Recognition of wheat alpha-amylase/trypsin inhibitor CM1 by a helical minibinder

A surface that mixes hydrocarbon with charge poses a double problem: a binder must cover the nonpolar side chains without leaving the polar groups beside them deprived of both water and partners. This site on the alpha-amylase/trypsin inhibitor CM1 of Triticum aestivum was such a surface, part helix and part loop.

Target sequence: TGPYCYAGMGLPINPLEGCREYVAQQTCGISISGSAVSTEPGNTPRDRCCKELYDASQHCRCEAVRYFIGRRSDPNSSVLKDLPGCPREPQRDFAKVLVTSGHCNVMTVHNAPYCLGLDI

Starting binder, 67 residues: MLTKDDKLLIRFQKVYNLMQSMEKNPDPENPDEHNAKLYQLKKEYERLKKKLVRRLPGFRKFVKYLQ

In silico complex, binder last:
Amino acid sequence: TGPYCYAGMGLPINPLEGCREYVAQQTCGISISGSAVSTEPGNTPRDRCCKELYDASQHCRCEAVRYFIGRRSDPNSSVLKDLPGCPREPQRDFAKVLVTSGHCNVMTVHNAPYCLGLDI
Amino acid sequence: MLTKDDKLLIRFQKVYNLMQSMEKNPDPENPDEHNAKLYQLKKEYERLKKKLVRRLPGFRKFVKYLQ
């Protein structure tokens, strides 16, 4: 973790919370919020997730993903949660590629759309 | 939806993390088995790296700065 990328300092309290819907949708084809998921251009789950990533400072984007994914050994530490029919581990796998060119396509602290050190 | 390239990148990240963990935590009771597993991980790491350098934009530059 970097010295400037803590919840409440350089990052919001719950980083990438708006990515929960996108990750559940893409991983398991389900909706967390029920049937009230917008399909309007610019306001899809993908758009909201990617906006949150983009709004984070470039040097904090990997840490934001790290907070979002949490630690495998502590199921209560992550923004991602087990959902009915959608275990957390496949969701964590999808979240590992959120920054890449095939998804949100955002530059990170590595000056590239890639992260390292994301928890398994 | 995870693409083929996404799956390769995820595997690269897992192999890299495990490789780093094993280098930091040697097994003094089973050093030959530990070193053989680490050797196989290093081979898989290099295989994945070569594949991803060819397939992903900017990946060559990204891995240049890895340990």

The binder's first helix lay against helical target residues D93, K96 and V97 and reached the target loop bearing Y114 and L116, which its third helix also covered. All structures and effects on binding described here were a prediction model's presumably sensible estimates, and none was measured. Each variant was made from the incumbent, the best design so far, and compared with it. Residues belong to the binder unless assigned to the target.

Variant 1. Q13I and N17A altered the first helix, where Q13 hydrogen-bonded to the backbone of target C115 and N17 grazed target G117, L118 and I120. The pair was predicted to boost binding and became the incumbent. I13 packed against target K96 and L118, and A17 against target D119, while L9 gained contact with target V97 and F12 with target L116. Broader nonpolar contact probably outweighed the lost hydrogen bond, though neither substitution could be credited alone.

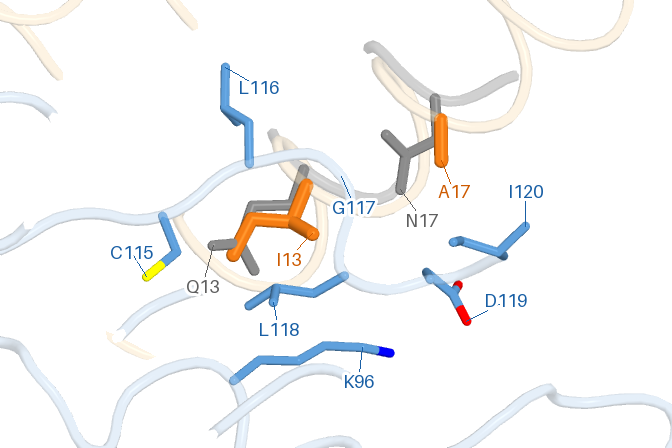
Q13I and N17A, with old side chains gray, new ones orange, and target residues including K96, C115, L118 and D119 blue. Here and below, any dashes link polar atoms that lie close in one sampled model; the text goes by what most predictions agree on, which may be fewer bonds.

Variant 2. L8K in the first helix and H34Q in the second replaced residues with no consistent target contact. Together they were expected to reduce affinity and were dropped. Neither new side chain engaged the target, yet L9 lost target V97, and I13 lost target K96 and L118. An indirect shift of the first helix may have been responsible.

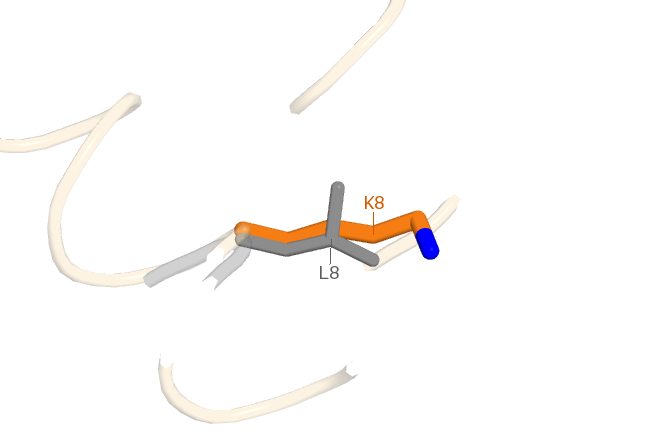
L8K, with no target residue near enough to be drawn.

Variant 3. I10N put an amide where isoleucine had rested against target D93, K96 and V97. It was expected to hurt, so I10 stayed. The asparagine hydrogen-bonded to the backbone of target D93, but the original packing disappeared, and L9, F12 and I13 each lost a contact. One polar bond apparently could not repay the loss of a hydrophobic anchor.

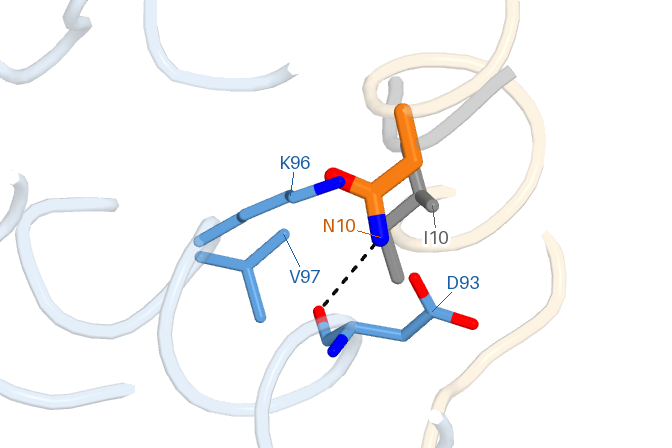
I10N beside target D93, K96 and V97.

Variant 4. D6Q lengthened and neutralized a first-helix side chain that touched target V97 and hydrogen-bonded to target H103. The substitution was predicted to diminish binding and was set aside. Glutamine kept both interactions, while M1 exchanged its backbone hydrogen bond to target Q26 for packing on target Q26 and T27. Accommodating the extra methylene may have displaced the binder's N-terminus.

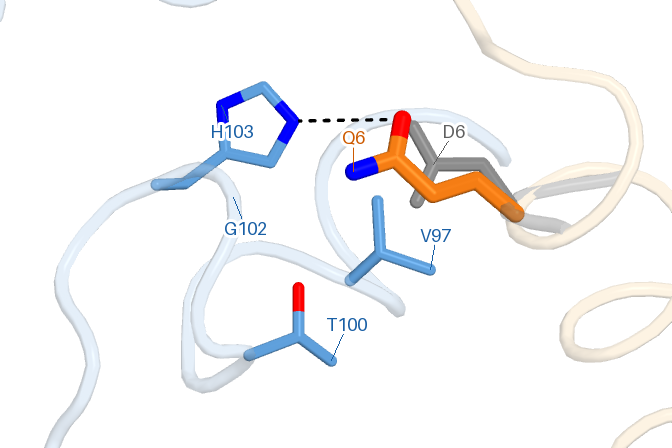
D6Q with target V97, T100, G102 and H103.

Variant 5. L66Y replaced a third-helix leucine that lay against target L116. Expected to enhance affinity, this variant became the incumbent. Tyrosine preserved that contact and added both packing and a hydrogen bond with target H110. Its larger ring plausibly bridged the two loop residues as leucine could not.

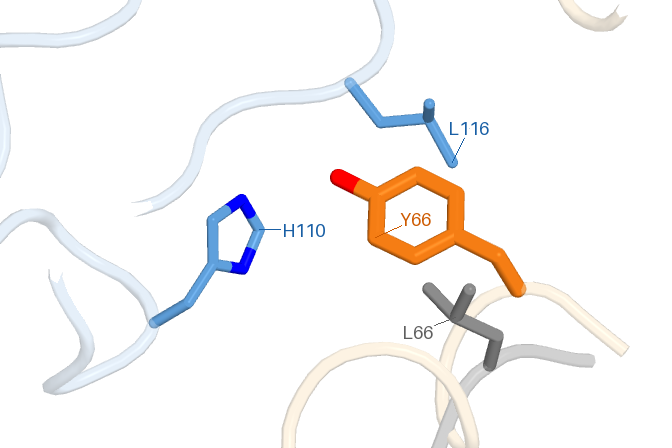
L66Y near target H110 and L116.

Variant 6. Y16L exchanged a first-helix ring that touched target L116 for an aliphatic group. Predicted binding was essentially unchanged, and the incumbent stood. Leucine still met target L116, which seemed sufficient in this setting. Among several shifts elsewhere, Y66 lost its hydrogen bond to target H110 and gained contact with target V109.

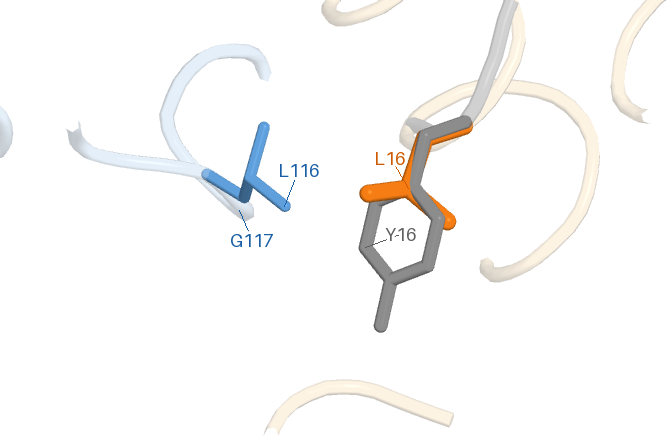
Y16L beside target L116 and G117.

Variant 7. Y65A removed a third-helix ring that then had no persistent target contact. It was expected neither to help nor to hurt and was not adopted. The alanine settled against target H110, and the ring appeared to have contributed little.

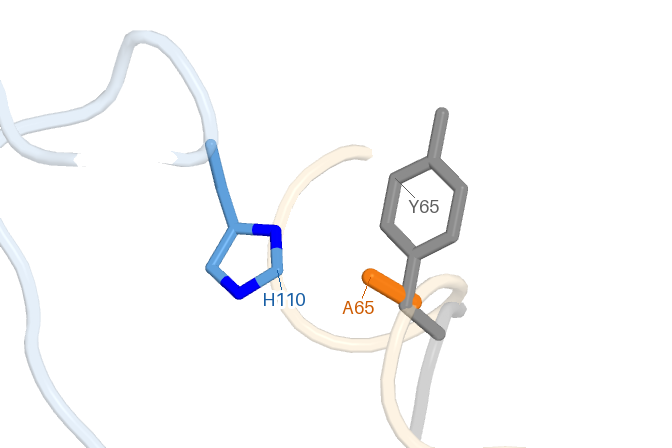
Y65A next to target H110.

Variant 8. D6N turned the carboxylate bonded to target H103, and lying on target V97, into an amide of similar size. The substitution was predicted to boost binding and joined the incumbent. Both contacts persisted, so they alone did not explain the gain. Since glutamine had also removed the charge, the likeliest reading was that neutrality paid only when the shorter reach was preserved.

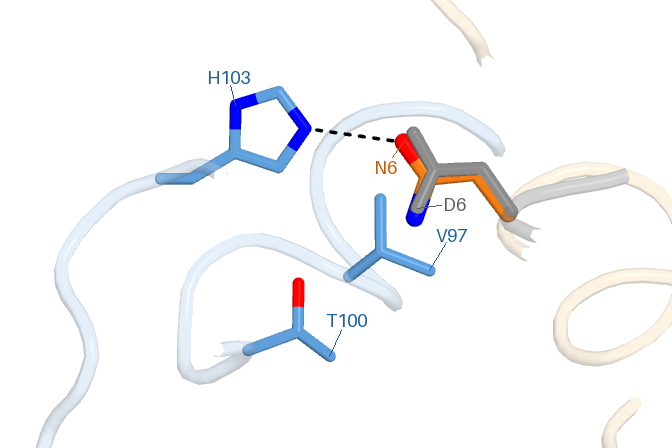
D6N with target V97, T100 and H103.

Variant 9. P28K placed lysine in a binder loop where proline had made no regular contact with the target. Expected affinity stayed about level, and P28 was retained. Lysine likewise found no partner. Y66 again lost its hydrogen bond to target H110, suggesting that this bond was worth little by itself.

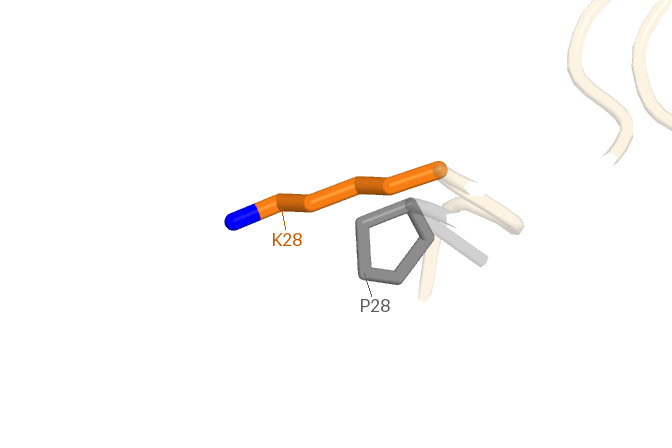
P28K, with no target residue within drawing distance.

Variant 10. Y16L was tried again, replacing the ring on target L116 in an incumbent that now carried N6. This time it was expected to reduce affinity and was rejected. Leucine still touched target L116, but F62 lost target C115, Y65 lost a contact it now had with target H110, and Y66 moved its hydrogen bond to the backbone of target G117. Leucine thus seemed a marginal substitute, sensitive to the rest of the design.

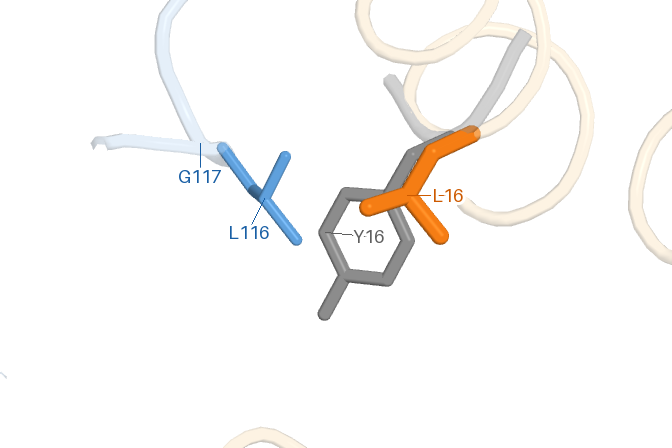
Y16L with target L116 and G117.

Variant 11. K14V removed the first-helix lysine that formed a salt bridge with target D93. It was predicted to diminish binding sharply, and K14 stayed. The binder could no longer be placed reliably on the target, so no new contacts could be read. The charge pair may have fixed the helix's register, although valine's low helix propensity could also have contributed.

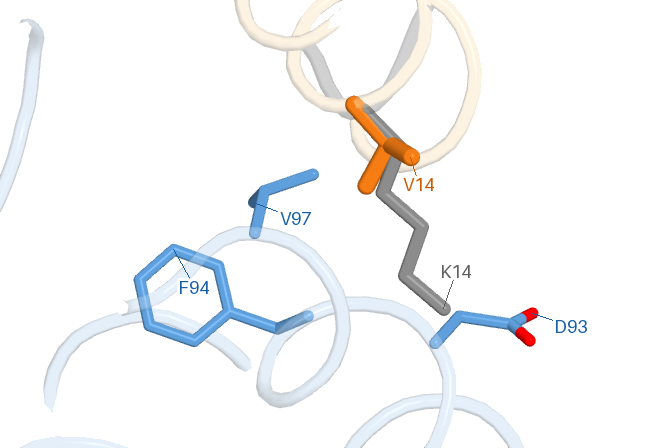
K14V near target D93, F94 and V97, with the old binder laid onto the new pose.

Variant 12. Y66V shortened the residue that spanned target H110 and L116 and hydrogen-bonded to the former. The change was expected to hurt and was discarded. Valine touched both partners without the bond, and I13 lost target L116. Because the bond had seemed dispensable earlier, the smaller surface, or β-branching within a helix, was the more plausible cause.

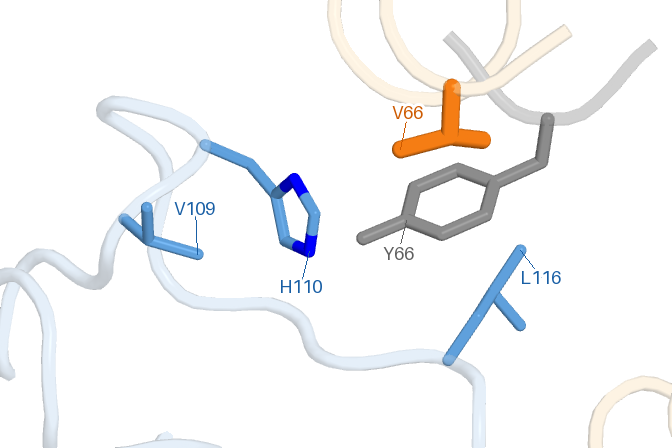
Y66V among target V109, H110 and L116.

Variant 13. L2I and L56I changed two loop leucines, which rested on target F94 and Y114 respectively. The pair was expected to reduce affinity greatly, and both leucines were kept. Each isoleucine held its partner, but M1 lost its backbone bond to target Q26, N6 switched from target H103 to T100, and I10 lost target K96. Branching nearer the backbone may have disturbed the binder's seating, though the two substitutions could not be separated.

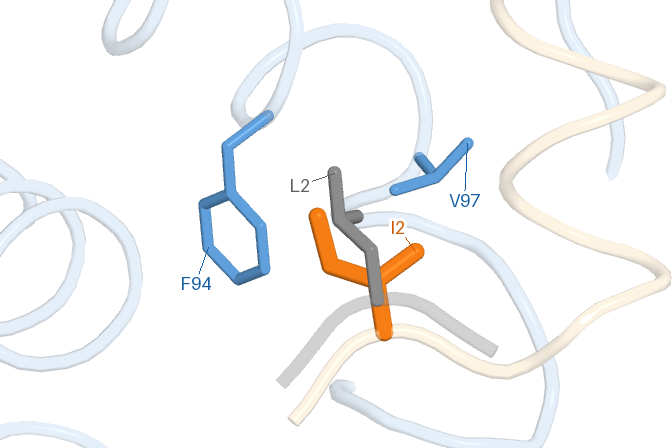
L2I beside target F94 and V97.

Variant 14. F62A removed a third-helix ring that touched target H110, A112, Y114, C115 and L116. Predicted binding hardly moved, and the incumbent remained. A62 met target H110 and Y114, and its backbone hydrogen-bonded to the histidine. F59 reached target L116 and K61 engaged target N111, which perhaps compensated for the ring and for contacts lost by M1, Y16 and A17.

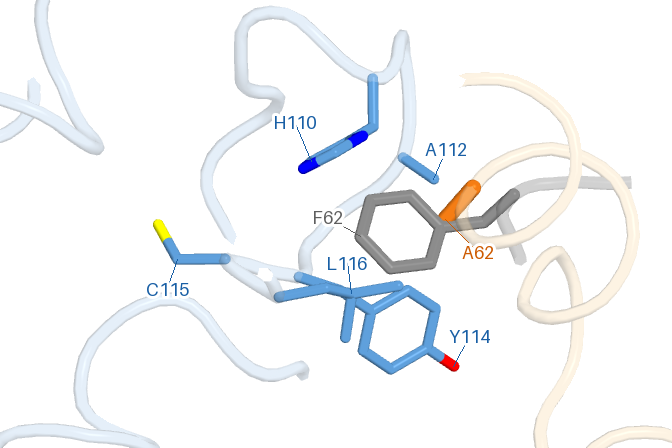
F62A facing target H110, A112, Y114, C115 and L116.

Variant 15. Y16Q put a flexible amide in place of the ring lying on target L116. It was predicted to diminish binding and went no further. Glutamine traded that packing for a hydrogen bond to the backbone of target G117, and I13 also lost target L116. With the leucine results, this suggested that the position needed nonpolar surface, most dependably supplied by tyrosine.

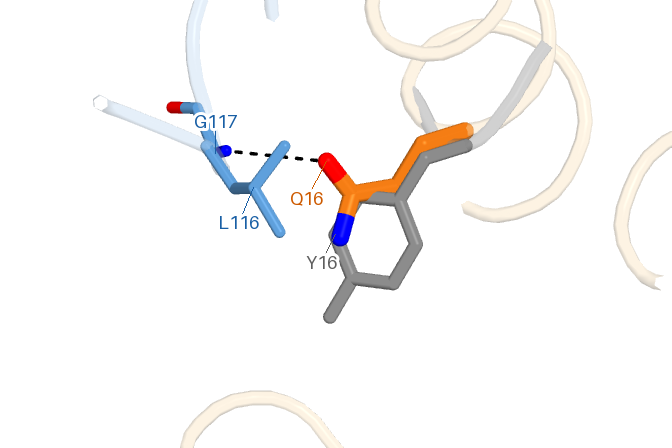
Y16Q near target L116 and G117.

Variant 16. F62W enlarged the ring that contacted target H110, A112, Y114, C115 and L116. No appreciable change in affinity was expected, and F62 stayed. Tryptophan kept the same partners, while Y66 lost its bond to target H110. Having accepted both alanine and tryptophan, this position appeared tolerant of size.

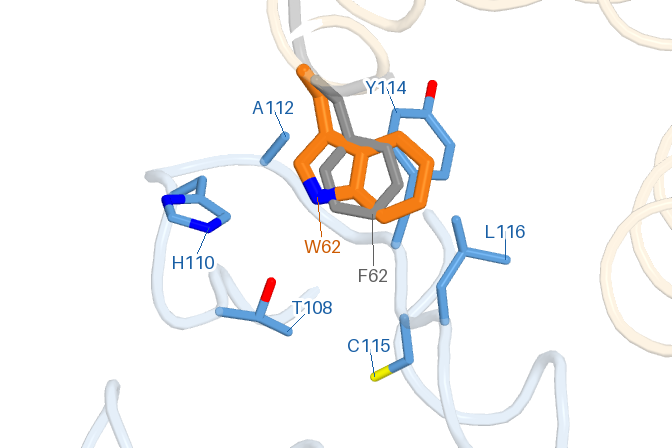
F62W with target T108, H110, A112, Y114, C115 and L116.

Variant 17. M1S replaced the N-terminal methionine, which lay against target Q26 and hydrogen-bonded to it through the backbone. The substitution was expected to hurt severely and was rejected. No trustworthy bound arrangement emerged. Serine offered the same backbone groups, so the methionine side chain probably mattered, although its modest contact did not explain so large an effect.

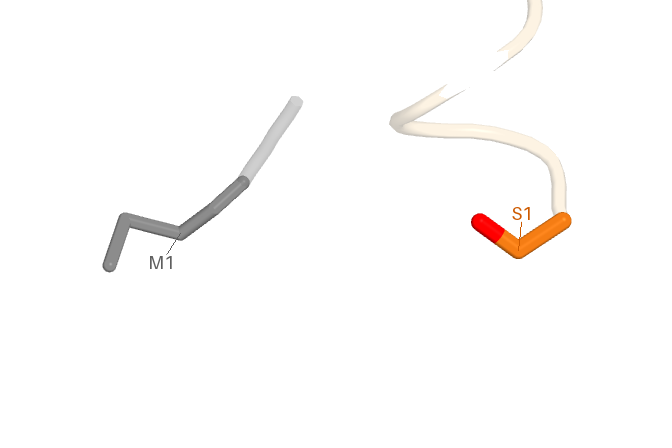
M1S, with the old binder laid onto the new pose and no target residue close enough to be drawn.

The best design was variant 8, which carried D6N, Q13I, N17A and L66Y. Its interface was modelled with confidence, and together these substitutions were predicted to boost binding greatly over the start.

Final sequence: MLTKDNKLLIRFIKVYALMQSMEKNPDPENPDEHNAKLYQLKKEYERLKKKLVRRLPGFRKFVKYYQ

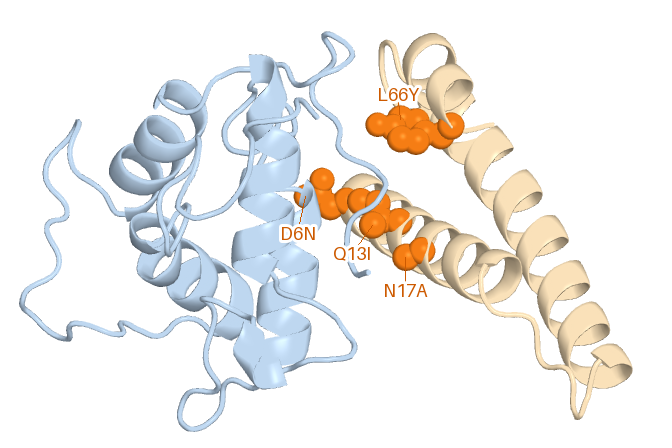
The final complex, with the target pale blue, the binder pale orange and side chains that differ from the start as orange spheres.

The predictions favored a first helix that combined nonpolar packing with selected polar partners: a hydrophobic I10 against target K96 and V97, a positive K14 opposite target D93, and a short, neutral N6 at target H103. I13 and A17 were favored as a pair. Around target L116 and H110, the broad rings of Y16 and Y66 fared best, whereas position 62 accepted small and large side chains despite its extensive contacts. At the edges, the predictions favored keeping M1 by target Q26 and the leucine pair L2 and L56 on target F94 and Y114.

They disfavored trading packing for hydrogen bonds at positions 10 and 16, lengthening residue 6, shrinking residue 66 and combining L8K with H34Q. The heaviest predicted penalties came from replacing the salt-bridging lysine with valine, shortening the terminal methionine to serine and converting both loop leucines to isoleucine.